Client: The site I want to bind features a tryptophan on a helix, with strands and loops nearby. The target is a DUF1828 domain-containing protein from Pasteurellaceae, and the binder is a nanobody.

Target: MICSTVLSNLGYECHSIADDLILINTPFTFEDGSVIQAYIEQVGENRFTVTDDAQTLWEMNGRGINLTTNRINHIKSTLKRYGLNLNDRAEINTTTSGEMLSHNLQRIIQAAIITDTLAMDWYNNVPIDKFEMTVKSDFRHHQFSQHIGFDVKKSGLSGHQITIPILLTGGERHTKQIFTTSVKAKGSWSSAYGVLGKIMDLTNPTAQINDESYVVIDDKAVGDQLNKLILLFNQSPAKILPYDKKDIWIEKLAA

Starting binder: QVQLQESGGGLVQPGGSLRLSCAASGFDLIGHRIYWVRQAPEKGLEWVSTIIFFGDYTYYKDSVKGRFTVSRDNAKNTLYLQMNSLKPEDAAQYYCAKAERLDLETGKLYWSRGQGTQVTVSS

In silico complex, binder last:
């Protein structure tokens, strides 16, 4: 019952536009509030093209973010690892069989989110926020058996350097990457989308083992939007750590 | 030969309304994703709204949602932007646009648009 209810309320909408063309409205938005969309076109008996119809790069440009040679190369590298192409009409696409259709739809959506996140880092020269500093202070003052690193740089799948606020290391399979986000009830969600994109860029979809990712959320600040924030990160491999429950989960992370 | 031509701009008081037109020639607007974008002095282009396939789906920037409406006239191959409750921050040169190409080496995006139409909002 609860699984069926959760899945039916995720917010995906599927629309047949023509006999061989489907539009998917996803529950995700770009930073500017536009819904992330994908198209599925049947191009053969068991051949489909999945595309963003150039939405991702066009929306980025509309926000005033200009690509450079380095920026476009980072995007292309990330897309290649996801089995996706970028063409000279700015379309992110792939051709797939019906069996892999849902999987490649997810890759198109992930690519849109990752690219939007990269753009936000390029546009916003964002200073260290107060919530992140608070969480770091908590980690500095807690006893851990692991090694703790702060603001550790790691290469994402795109080749982009990602700063991880808190890294716990104590064995190959127990590396923990801890991110933070604070979304106010009436505030911008750019922080949350930025963290999601970093986690996705650090997660190899074809690897058998990935580092564990955690997001500390400012659950009191987000108010009645908390469920939406939880749903956002449940689309990722991240585990959610509500700050209000810090005393419980910080001991578990330390073990 | 692909051309987009915007018209219908002008001077309006705060709270007033304008209807912009985007006439296309050399291609059929149906089947394309078309954007309304705007540019204020010394600012970059800003996305305002999108219309896709047959006019069934329209999307708006949060700041204009509820005030602006995109529509189309297929017989005239023309898109419209109805702007109500105009605010001073809506003043800009407005363009209808479609993506043309991406320079895969430099990352520069090129898009088709007209000369634009000026919207001025003042007391």
């Amino acid at each position: 019952m609860i699984c069926s209810t959760v899945l039916s309320n995720l917010g995906y909408e599927c629309h047949s536009i023509a006999d061989d063309l489907i539009l998917i409205n996803t529950p995700f938005t770009f930073e500017d509030g536009s819904v992330i969309q994908a198209y599925i076109e049947q191009v053969g008996e068991n051949r489909f093209t999945v595309t963003d119809d150039a939405q991702t790069l066009w929306e980025m440009n509309g926000r005033g973010i200009n690509l450079t040679t380095n920026r476009i190369n980072h995007i292309k590298s990330t897309l290649k690892r996801y089995g996706l192409n970028l063409n000279d009409r700015a379309e992110i696409n792939t051709t797939t069989s019906g069996e892999m259709l849902s999987h490649n739809l997810q890759r198109i959506i992930q690519a849109a989110i990752i690219t939007d996140t990269l753009a936000m880092d390029w546009y916003n020269n964002v200073p260290i926020d107060k919530f992140e500093m608070t969480v770091k202070s908590d980690f500095r003052h807690h006893q851990f058996s692991q090694h703790i690193g702060f603001d550790v740089k790691k290469s994402g799948l795109s080749g982009h350097q990602i700063t991880i606020p808190i890294l716990l290391t104590g064995g190959e399979r127990h590396t923990k990457q801890i991110f933070t986000t604070s979304v106010k009830a009436k505030g911008s969600w750019s922080s949350a989308y930025g963290v999601l994109g970093k986690i996705m860029d650090l997660t190899n979809p074809t690897a058998q083992i990935n580092d564990e990712s955690y997001v500390v959320i400012d659950d009191k600040a987000v108010g009645d939007q908390l469920n939406k924030l939880i749903l956002l990160f449940n689309q990722s491999p991240a585990k959610i750590l509500p700050y209000d429950k810090k005393d419980i989960w910080i001991e578990k992370l330390a073990a | 030969q692909v051309q987009l031509q915007e018209s219908g701009g002008g001077l309006v008081q705060p709270g007033g309304s304008l209807r912009l037109s985007c006439a296309a020639s050399g291609f059929d607007l149906i089947g394309h994703r078309i954007y309304w974008v705007r540019q204020a002095p010394e600012k970059g282009l800003e996305w305002v709204s999108t219309i896709i396939f047959f006019g069934d789906y329209t999307y708006y920037k949060d700041s204009v949602k509820g005030r602006f409406t995109v529509s189309r006239d297929n017989a005239k191959n023309t898109l419209y932007l109805q702007m109500n409750s105009l605010k001073p921050e809506d003043a800009a040169q407005y363009y209808c646009a479609k993506a043309e190409r991406l320079d895969l080496e430099t990352g520069k995006l090129y898009w088709s648009r007209g000369q634009g139409t000026q919207v001025t909002v003042s007391s």

Consultant: That is the target's Trp58, which meets the binder's Tyr35, Ala99 and Trp111. Numbering runs sequentially along each chain, without an antibody scheme. All structures and outcomes here are computed, not measured.

Client: Does binding survive changing the binder's arginine 33 to threonine and leucine 104 to lysine?

Consultant: No, it is predicted to weaken. Arg33, in CDR1, forms a salt bridge with target Asp53 and hydrogen bonds with target Gln37 and Tyr39. Leu104, in CDR3, rests against target Leu86 and Asn87, its backbone bonding to target Lys76. The mutant cannot be placed reliably, but threonine lacks arginine's reach and charge, and lysine brings a like charge toward Lys76. Either could hurt.

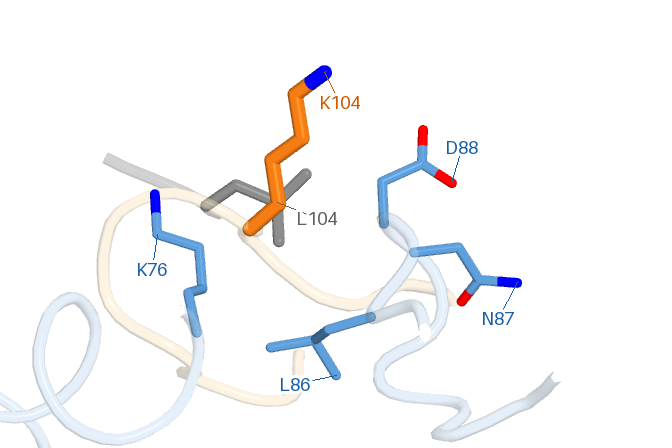
Leucine 104 to lysine, overlaid on the earlier pose, with the old side chain gray, the new one orange, and target Lys76, Leu86, Asn87 and Asp88 blue. The close-ups each come from a single predicted structure, whose polar contacts are dashed; the text follows the consensus of the predictions, so the two can differ.

Client: Does arginine 101 to tyrosine, with leucine 104 to phenylalanine, strengthen the binder's hold?

Consultant: No, predicted binding gets weaker. Arg101, in CDR3, only grazes target Asp88, though their opposite charges may help. Phenylalanine keeps position 104 hydrophobic, but its rigid ring may fit less well beside target Leu86. Without a dependable structure for the mutant, both are guesses.

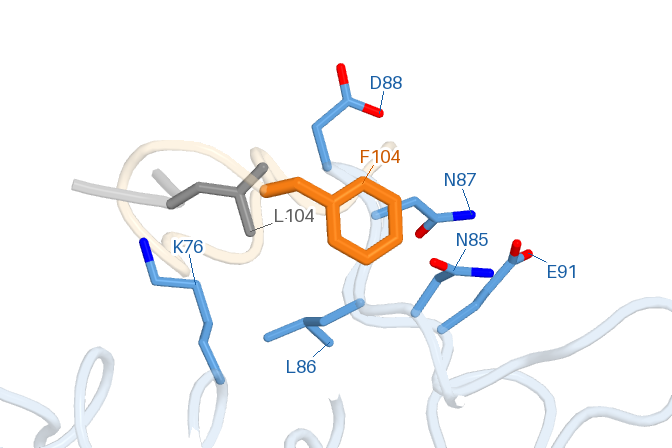
Leucine 104 to phenylalanine, overlaid on the earlier pose, near target Lys76, Leu86, Asn87 and Asp88.

Client: I'm thinking about leucine 104 to phenylalanine with glycine 107 to aspartate. Worth it?

Consultant: Probably not; binding is predicted to fall. Gly107, in CDR3, lies just within reach of target Leu67 and Ile72, nonpolar neighbors unlikely to welcome a carboxylate. Glycine may also help the loop turn. The new contacts are uncertain, and the phenylalanine could equally be responsible.

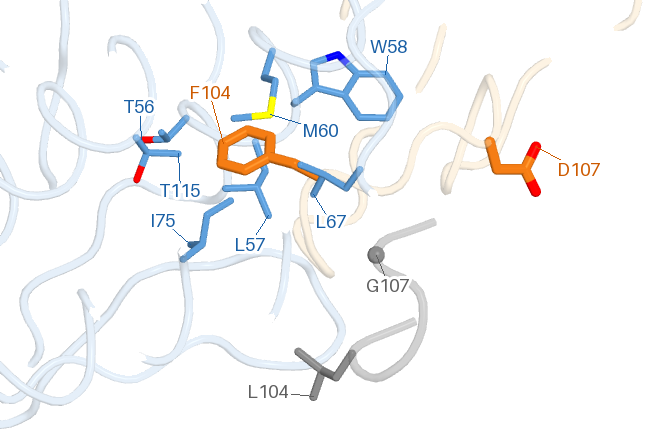
Leucine 104 to phenylalanine and glycine 107 to aspartate, overlaid on the earlier pose, with target residues including Leu57, Trp58 and Leu67.

Client: Does binding stay intact with phenylalanine 53 to glycine and leucine 104 to phenylalanine?

Consultant: No, it is expected to weaken. The binder's Phe53, in CDR2, lies against target Leu21 and Tyr39 on the strands. Glycine removes that side chain and may loosen the loop, while the other substitution again alters the packing at target Leu86. No clear binding arrangement emerges to separate these effects.

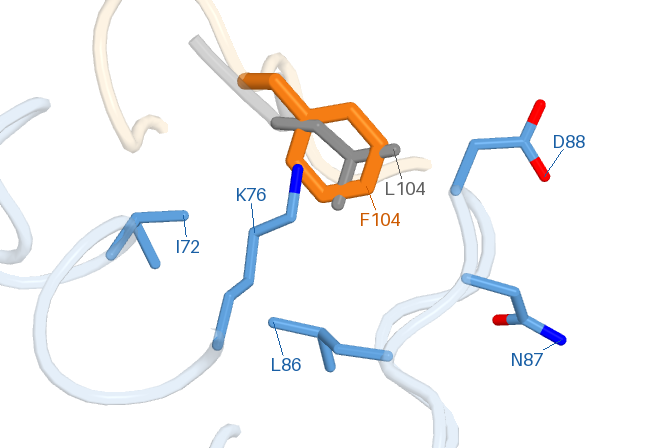
Leucine 104 to phenylalanine beside target Ile72, Lys76, Leu86, Asn87 and Asp88.

Client: Do phenylalanine 53 to asparagine and arginine 101 to leucine strengthen the hold?

Consultant: No, computed binding gets weaker. A small polar amide replaces the ring facing target Leu21 and Tyr39, and the positive charge near target Asp88 disappears. How this mutant sits is unresolved, so I cannot blame either substitution alone.

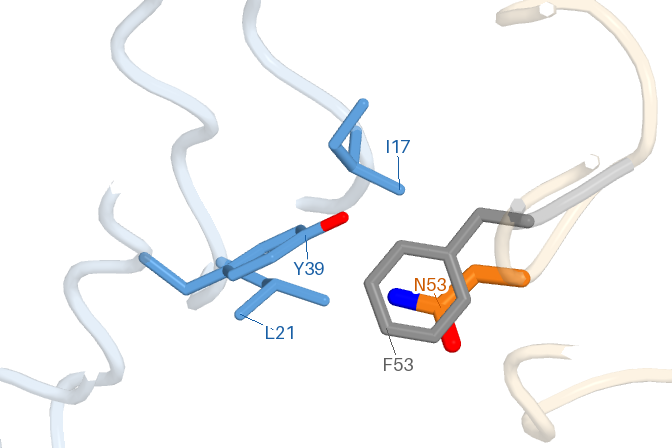
Phenylalanine 53 to asparagine beside target Ile17, Leu21 and Tyr39.

Client: Is lysine 98 to phenylalanine with leucine 102 to methionine worth trying?

Consultant: Probably not; a drop in binding is predicted. Both are in CDR3. Lys98 only brushes target Trp58, but Leu102 nestles among target Ile72, Leu86, Asp88 and Ala90, with a backbone-to-backbone hydrogen bond to Asp88. Flexible methionine may fill that space less snugly than branched leucine, though the mutant's placement is too uncertain to tell.

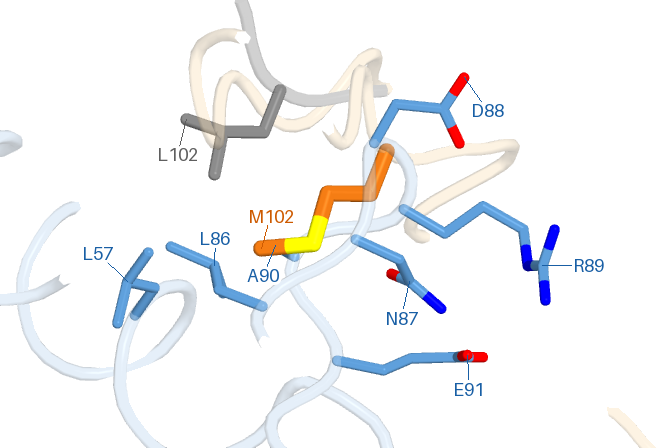
Leucine 102 to methionine, overlaid on the earlier pose, with target residues including Leu57, Leu86, Asp88 and Ala90.

Client: Does binding survive tyrosine 35 to glutamate and leucine 102 to asparagine?

Consultant: No, it weakens in the prediction. Tyr35, in CDR1, offers a ring to target Trp58, and Leu102 occupies the largely hydrophobic patch around target Ile72 and Leu86. There is no trustworthy new structure, but polar replacements would probably give up contact with water for little return at either spot.

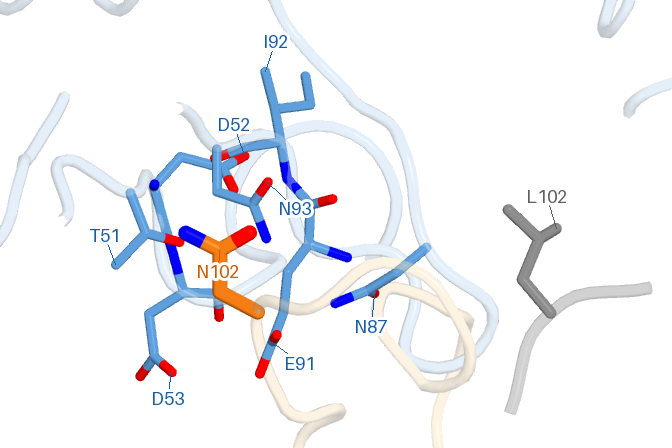
Leucine 102 to asparagine, overlaid on the earlier pose, with target residues including Asp52, Asp53, Asn87 and Glu91.

Client: Does arginine 33 to asparagine, with tyrosine 59 to arginine, tighten the grip?

Consultant: No, modelled binding gets weaker. Asparagine cannot keep the salt bridge to target Asp53, and replacing Tyr59, in CDR2, removes a side chain that both touches and hydrogen bonds to target Gln37. The new contacts are unknown. Both mutants lacking Arg33 fare worse, which suggests it matters without isolating it.

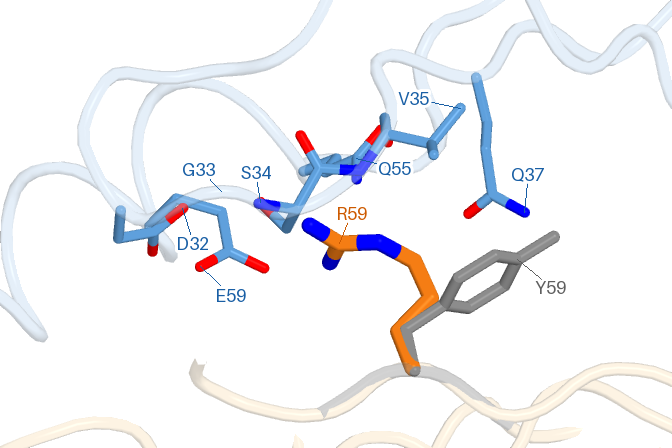
Tyrosine 59 to arginine, overlaid on the earlier pose, with target residues including Ser34, Val35 and Gln37.

Client: What about phenylalanine 54 to leucine with leucine 104 to phenylalanine? Worth it?

Consultant: Probably not; binding is expected to fall. Phe54, in CDR2, leans on target Ile17, which leucine might cover less well, though the mutant has no convincing placement. Every mutant with Phe104 does worse, making that ring a suspect, but it always comes with another substitution. The starting design remains the running best.

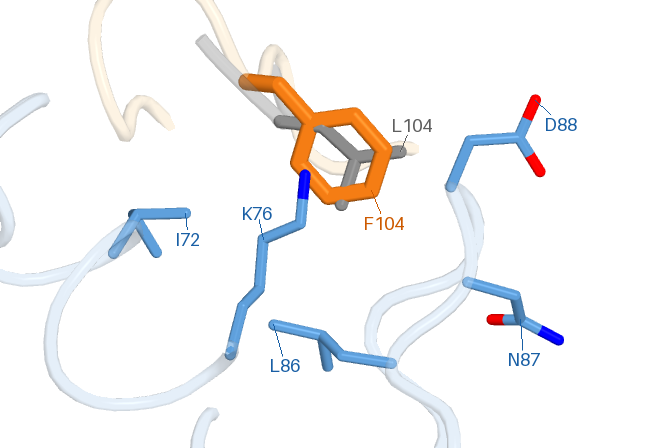
Leucine 104 to phenylalanine among target Ile72, Lys76, Leu86, Asn87 and Asp88.

Client: Does binding survive glycine 31 to arginine and phenylalanine 53 to asparagine?

Consultant: Yes, and it is predicted to improve, so both enter the running best. The contacts do not explain why. Position 31, in CDR1, has no lasting target contact before or after. Asn53 exchanges the ring's packing on target Leu21 and Tyr39 for faint contact with target Ile17, Tyr39 and Asp53. The same asparagine fares worse alongside Leu101, so a losing pair need not condemn both its members.

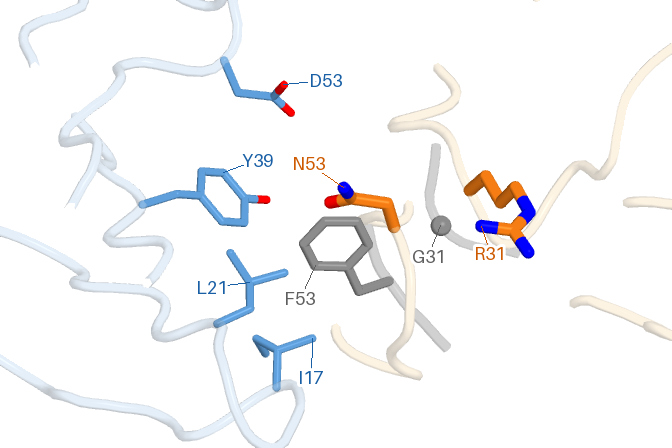
Phenylalanine 53 to asparagine and glycine 31 to arginine, with target Ile17, Leu21, Tyr39 and Asp53.

Client: Do glycine 55 to arginine and tyrosine 110 to tryptophan strengthen that design's hold?

Consultant: No, predicted binding stays roughly where it is. In CDR2, Gly55 has no steady partner, and arginine merely skims target His15. In CDR3, Tyr110 grazes target Trp58, while tryptophan makes no consistent contact. The binder's framework Trp47 gains packing on target Gly62, but both substituted positions seem peripheral. Neither substitution is kept.

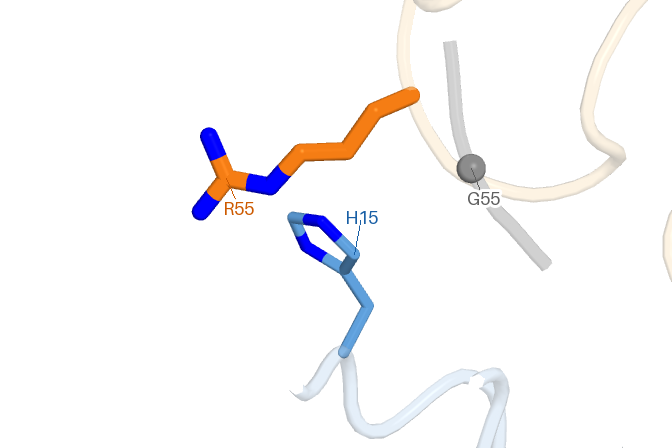
Glycine 55 to arginine near target His15, with the old binder overlaid on the new pose.

Client: I'm considering tyrosine 59 to tryptophan and glutamate 100 to glycine. Worth it?

Consultant: Probably, yes. A gain in binding is predicted, and this becomes the running best. Where Tyr59 rests on target Gln37, tryptophan lies against target Ser34 and Val35. The binder's Arg33 swaps its hydrogen bond to Gln37 for packing and gains a bond to the backbone of target Asp53, although binder Asp56 now sits near the like charge of target Glu13.

Position 100, in CDR3, only brushes target Trp58, Asp88 and Arg89 either way. Glycine might ease repulsion from Asp88 or relax the loop, but the credit belongs to the pair.

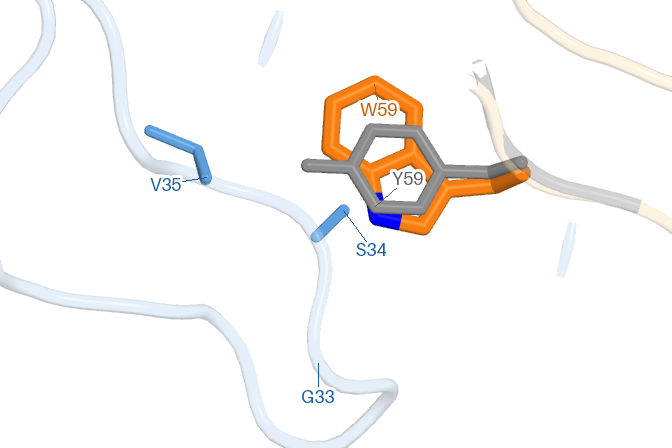
Tyrosine 59 to tryptophan by target Gly33, Ser34 and Val35, with the old binder overlaid on the new pose.

Client: Does binding come through arginine 31 to histidine and leucine 109 to methionine intact?

Consultant: No, it is predicted to weaken, so neither is kept. In the running best, Arg31 now forms a salt bridge with target Asp20 and touches target Leu21. Histidine, shorter and mostly neutral, does neither. In CDR3, Met109 keeps leucine's contacts with target Trp58 and Asn61 and adds target Leu57.

Elsewhere, binder Phe54 gains contact with target Leu21, and binder Tyr57 with target His15. However, binder Ile30 leaves target Ile17, and binder Arg33 stops packing against target Gln37 and Gln55. These CDR1 losses plausibly outweigh the gains, though methionine may also contribute to the drop.

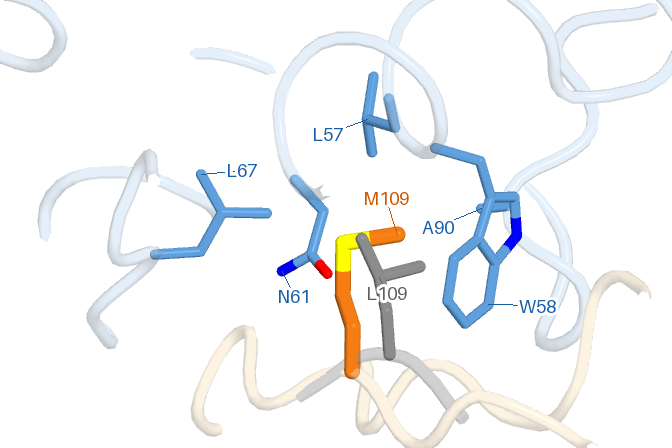
Leucine 109 to methionine among target Leu57, Trp58, Asn61, Leu67 and Ala90.

Client: Do glutamate 105 to isoleucine and leucine 109 to tryptophan strengthen binding?

Consultant: No, it is expected to get weaker, and the running best stands. Position 105, in CDR3, keeps its backbone hydrogen bond to target Thr69. Trp109 retains target Trp58 and Asn61, hydrogen bonds to the latter, and reaches target Leu57, Leu67 and Ala90. Yet binder Leu102 loses its packing against target Leu57, Ile72 and Leu86, even as binder Leu104 picks up Ile72. The bulky ring may win its contacts by crowding out a more valuable neighbor.

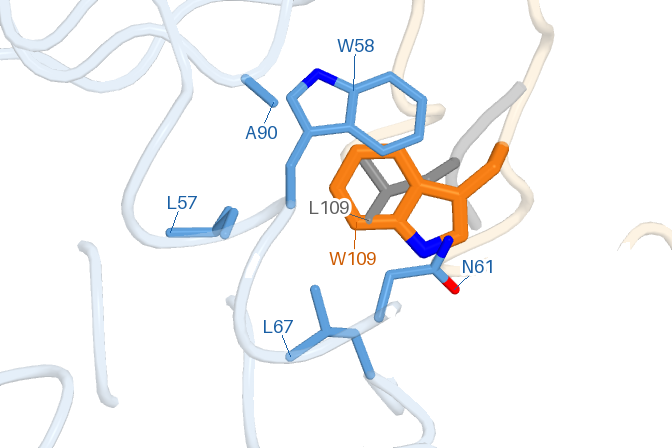
Leucine 109 to tryptophan among target Leu57, Trp58, Asn61, Leu67 and Ala90.

Client: How about isoleucine 52 to serine with tryptophan 59 to tyrosine? Worth it?

Consultant: Probably, yes. A large gain in binding is predicted, and both are kept. In CDR2, Ile52 presses on target Gln37, which serine hardly reaches. Tyr59 keeps tryptophan's contact with target Ser34 and replaces packing on target Val35 with a hydrogen bond to its backbone.

Binder Arg33 gains a hydrogen bond to target Tyr39 while ceasing to pack on Gln37, binder Trp47 settles against target Gly62, and binder Tyr57 loses a hydrogen bond to target Glu13. Since tyrosine simply restores the starting residue, the smaller serine may be letting its neighbors seat better, but no mutant tests it alone.

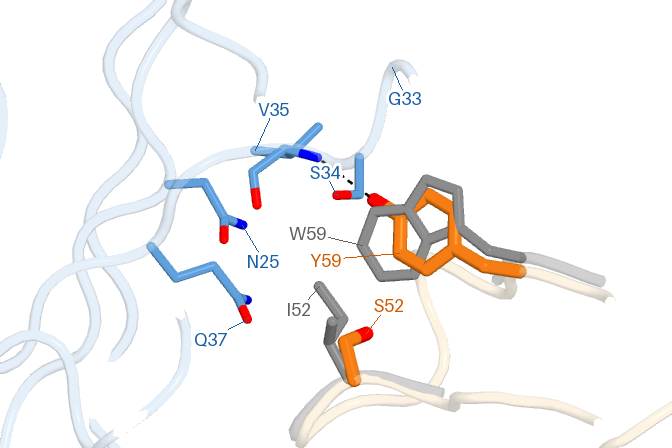
Tryptophan 59 to tyrosine and isoleucine 52 to serine, with target Asn25, Gly33, Ser34, Val35 and Gln37.

Client: Which design is best overall?

Consultant: That one, with predicted binding far better than the start and a confidently modelled interface. It carries glycine 31 to arginine, isoleucine 52 to serine, phenylalanine 53 to asparagine and glutamate 100 to glycine.

Final binder: QVQLQESGGGLVQPGGSLRLSCAASGFDLIRHRIYWVRQAPEKGLEWVSTISNFGDYTYYKDSVKGRFTVSRDNAKNTLYLQMNSLKPEDAAQYYCAKAGRLDLETGKLYWSRGQGTQVTVSS

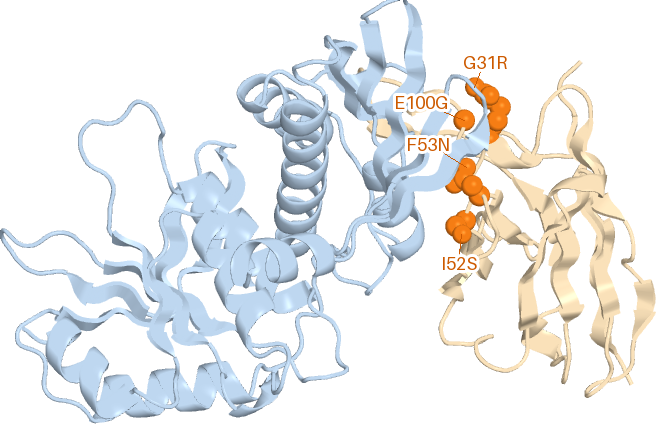
The final complex, with the target pale blue, the binder pale orange, and side chains that differ from the start as orange spheres.

Client: So what does this target want from a binder?

Consultant: In CDR3, the predictions favor medium-sized hydrophobic side chains: Leu102 among target Leu57, Ile72, Leu86 and Ala90, Leu104 beside target Leu86, and Leu109 joining the binder's Ala99 and Trp111 around target Trp58. The loop's backbone bonds to target Thr69, Lys76 and Asp88, so its shape probably matters too.

In CDR1, they favor Arg33, long and positive, reaching target Asp53 and Tyr39, and Arg31 against target Leu21. In CDR2, they favor small polar residues at 52 and 53, with aromatic Phe54 and Tyr57 covering the target's strands and Tyr59 bonding to the backbone of target Val35.

Because the substitutions come in pairs, the cautions are inferences. The predictions lean against shortening the binder's Arg33, replacing Leu102, putting a ring or a charge at 104, or adding bulk at 109 that costs Leu102 its packing.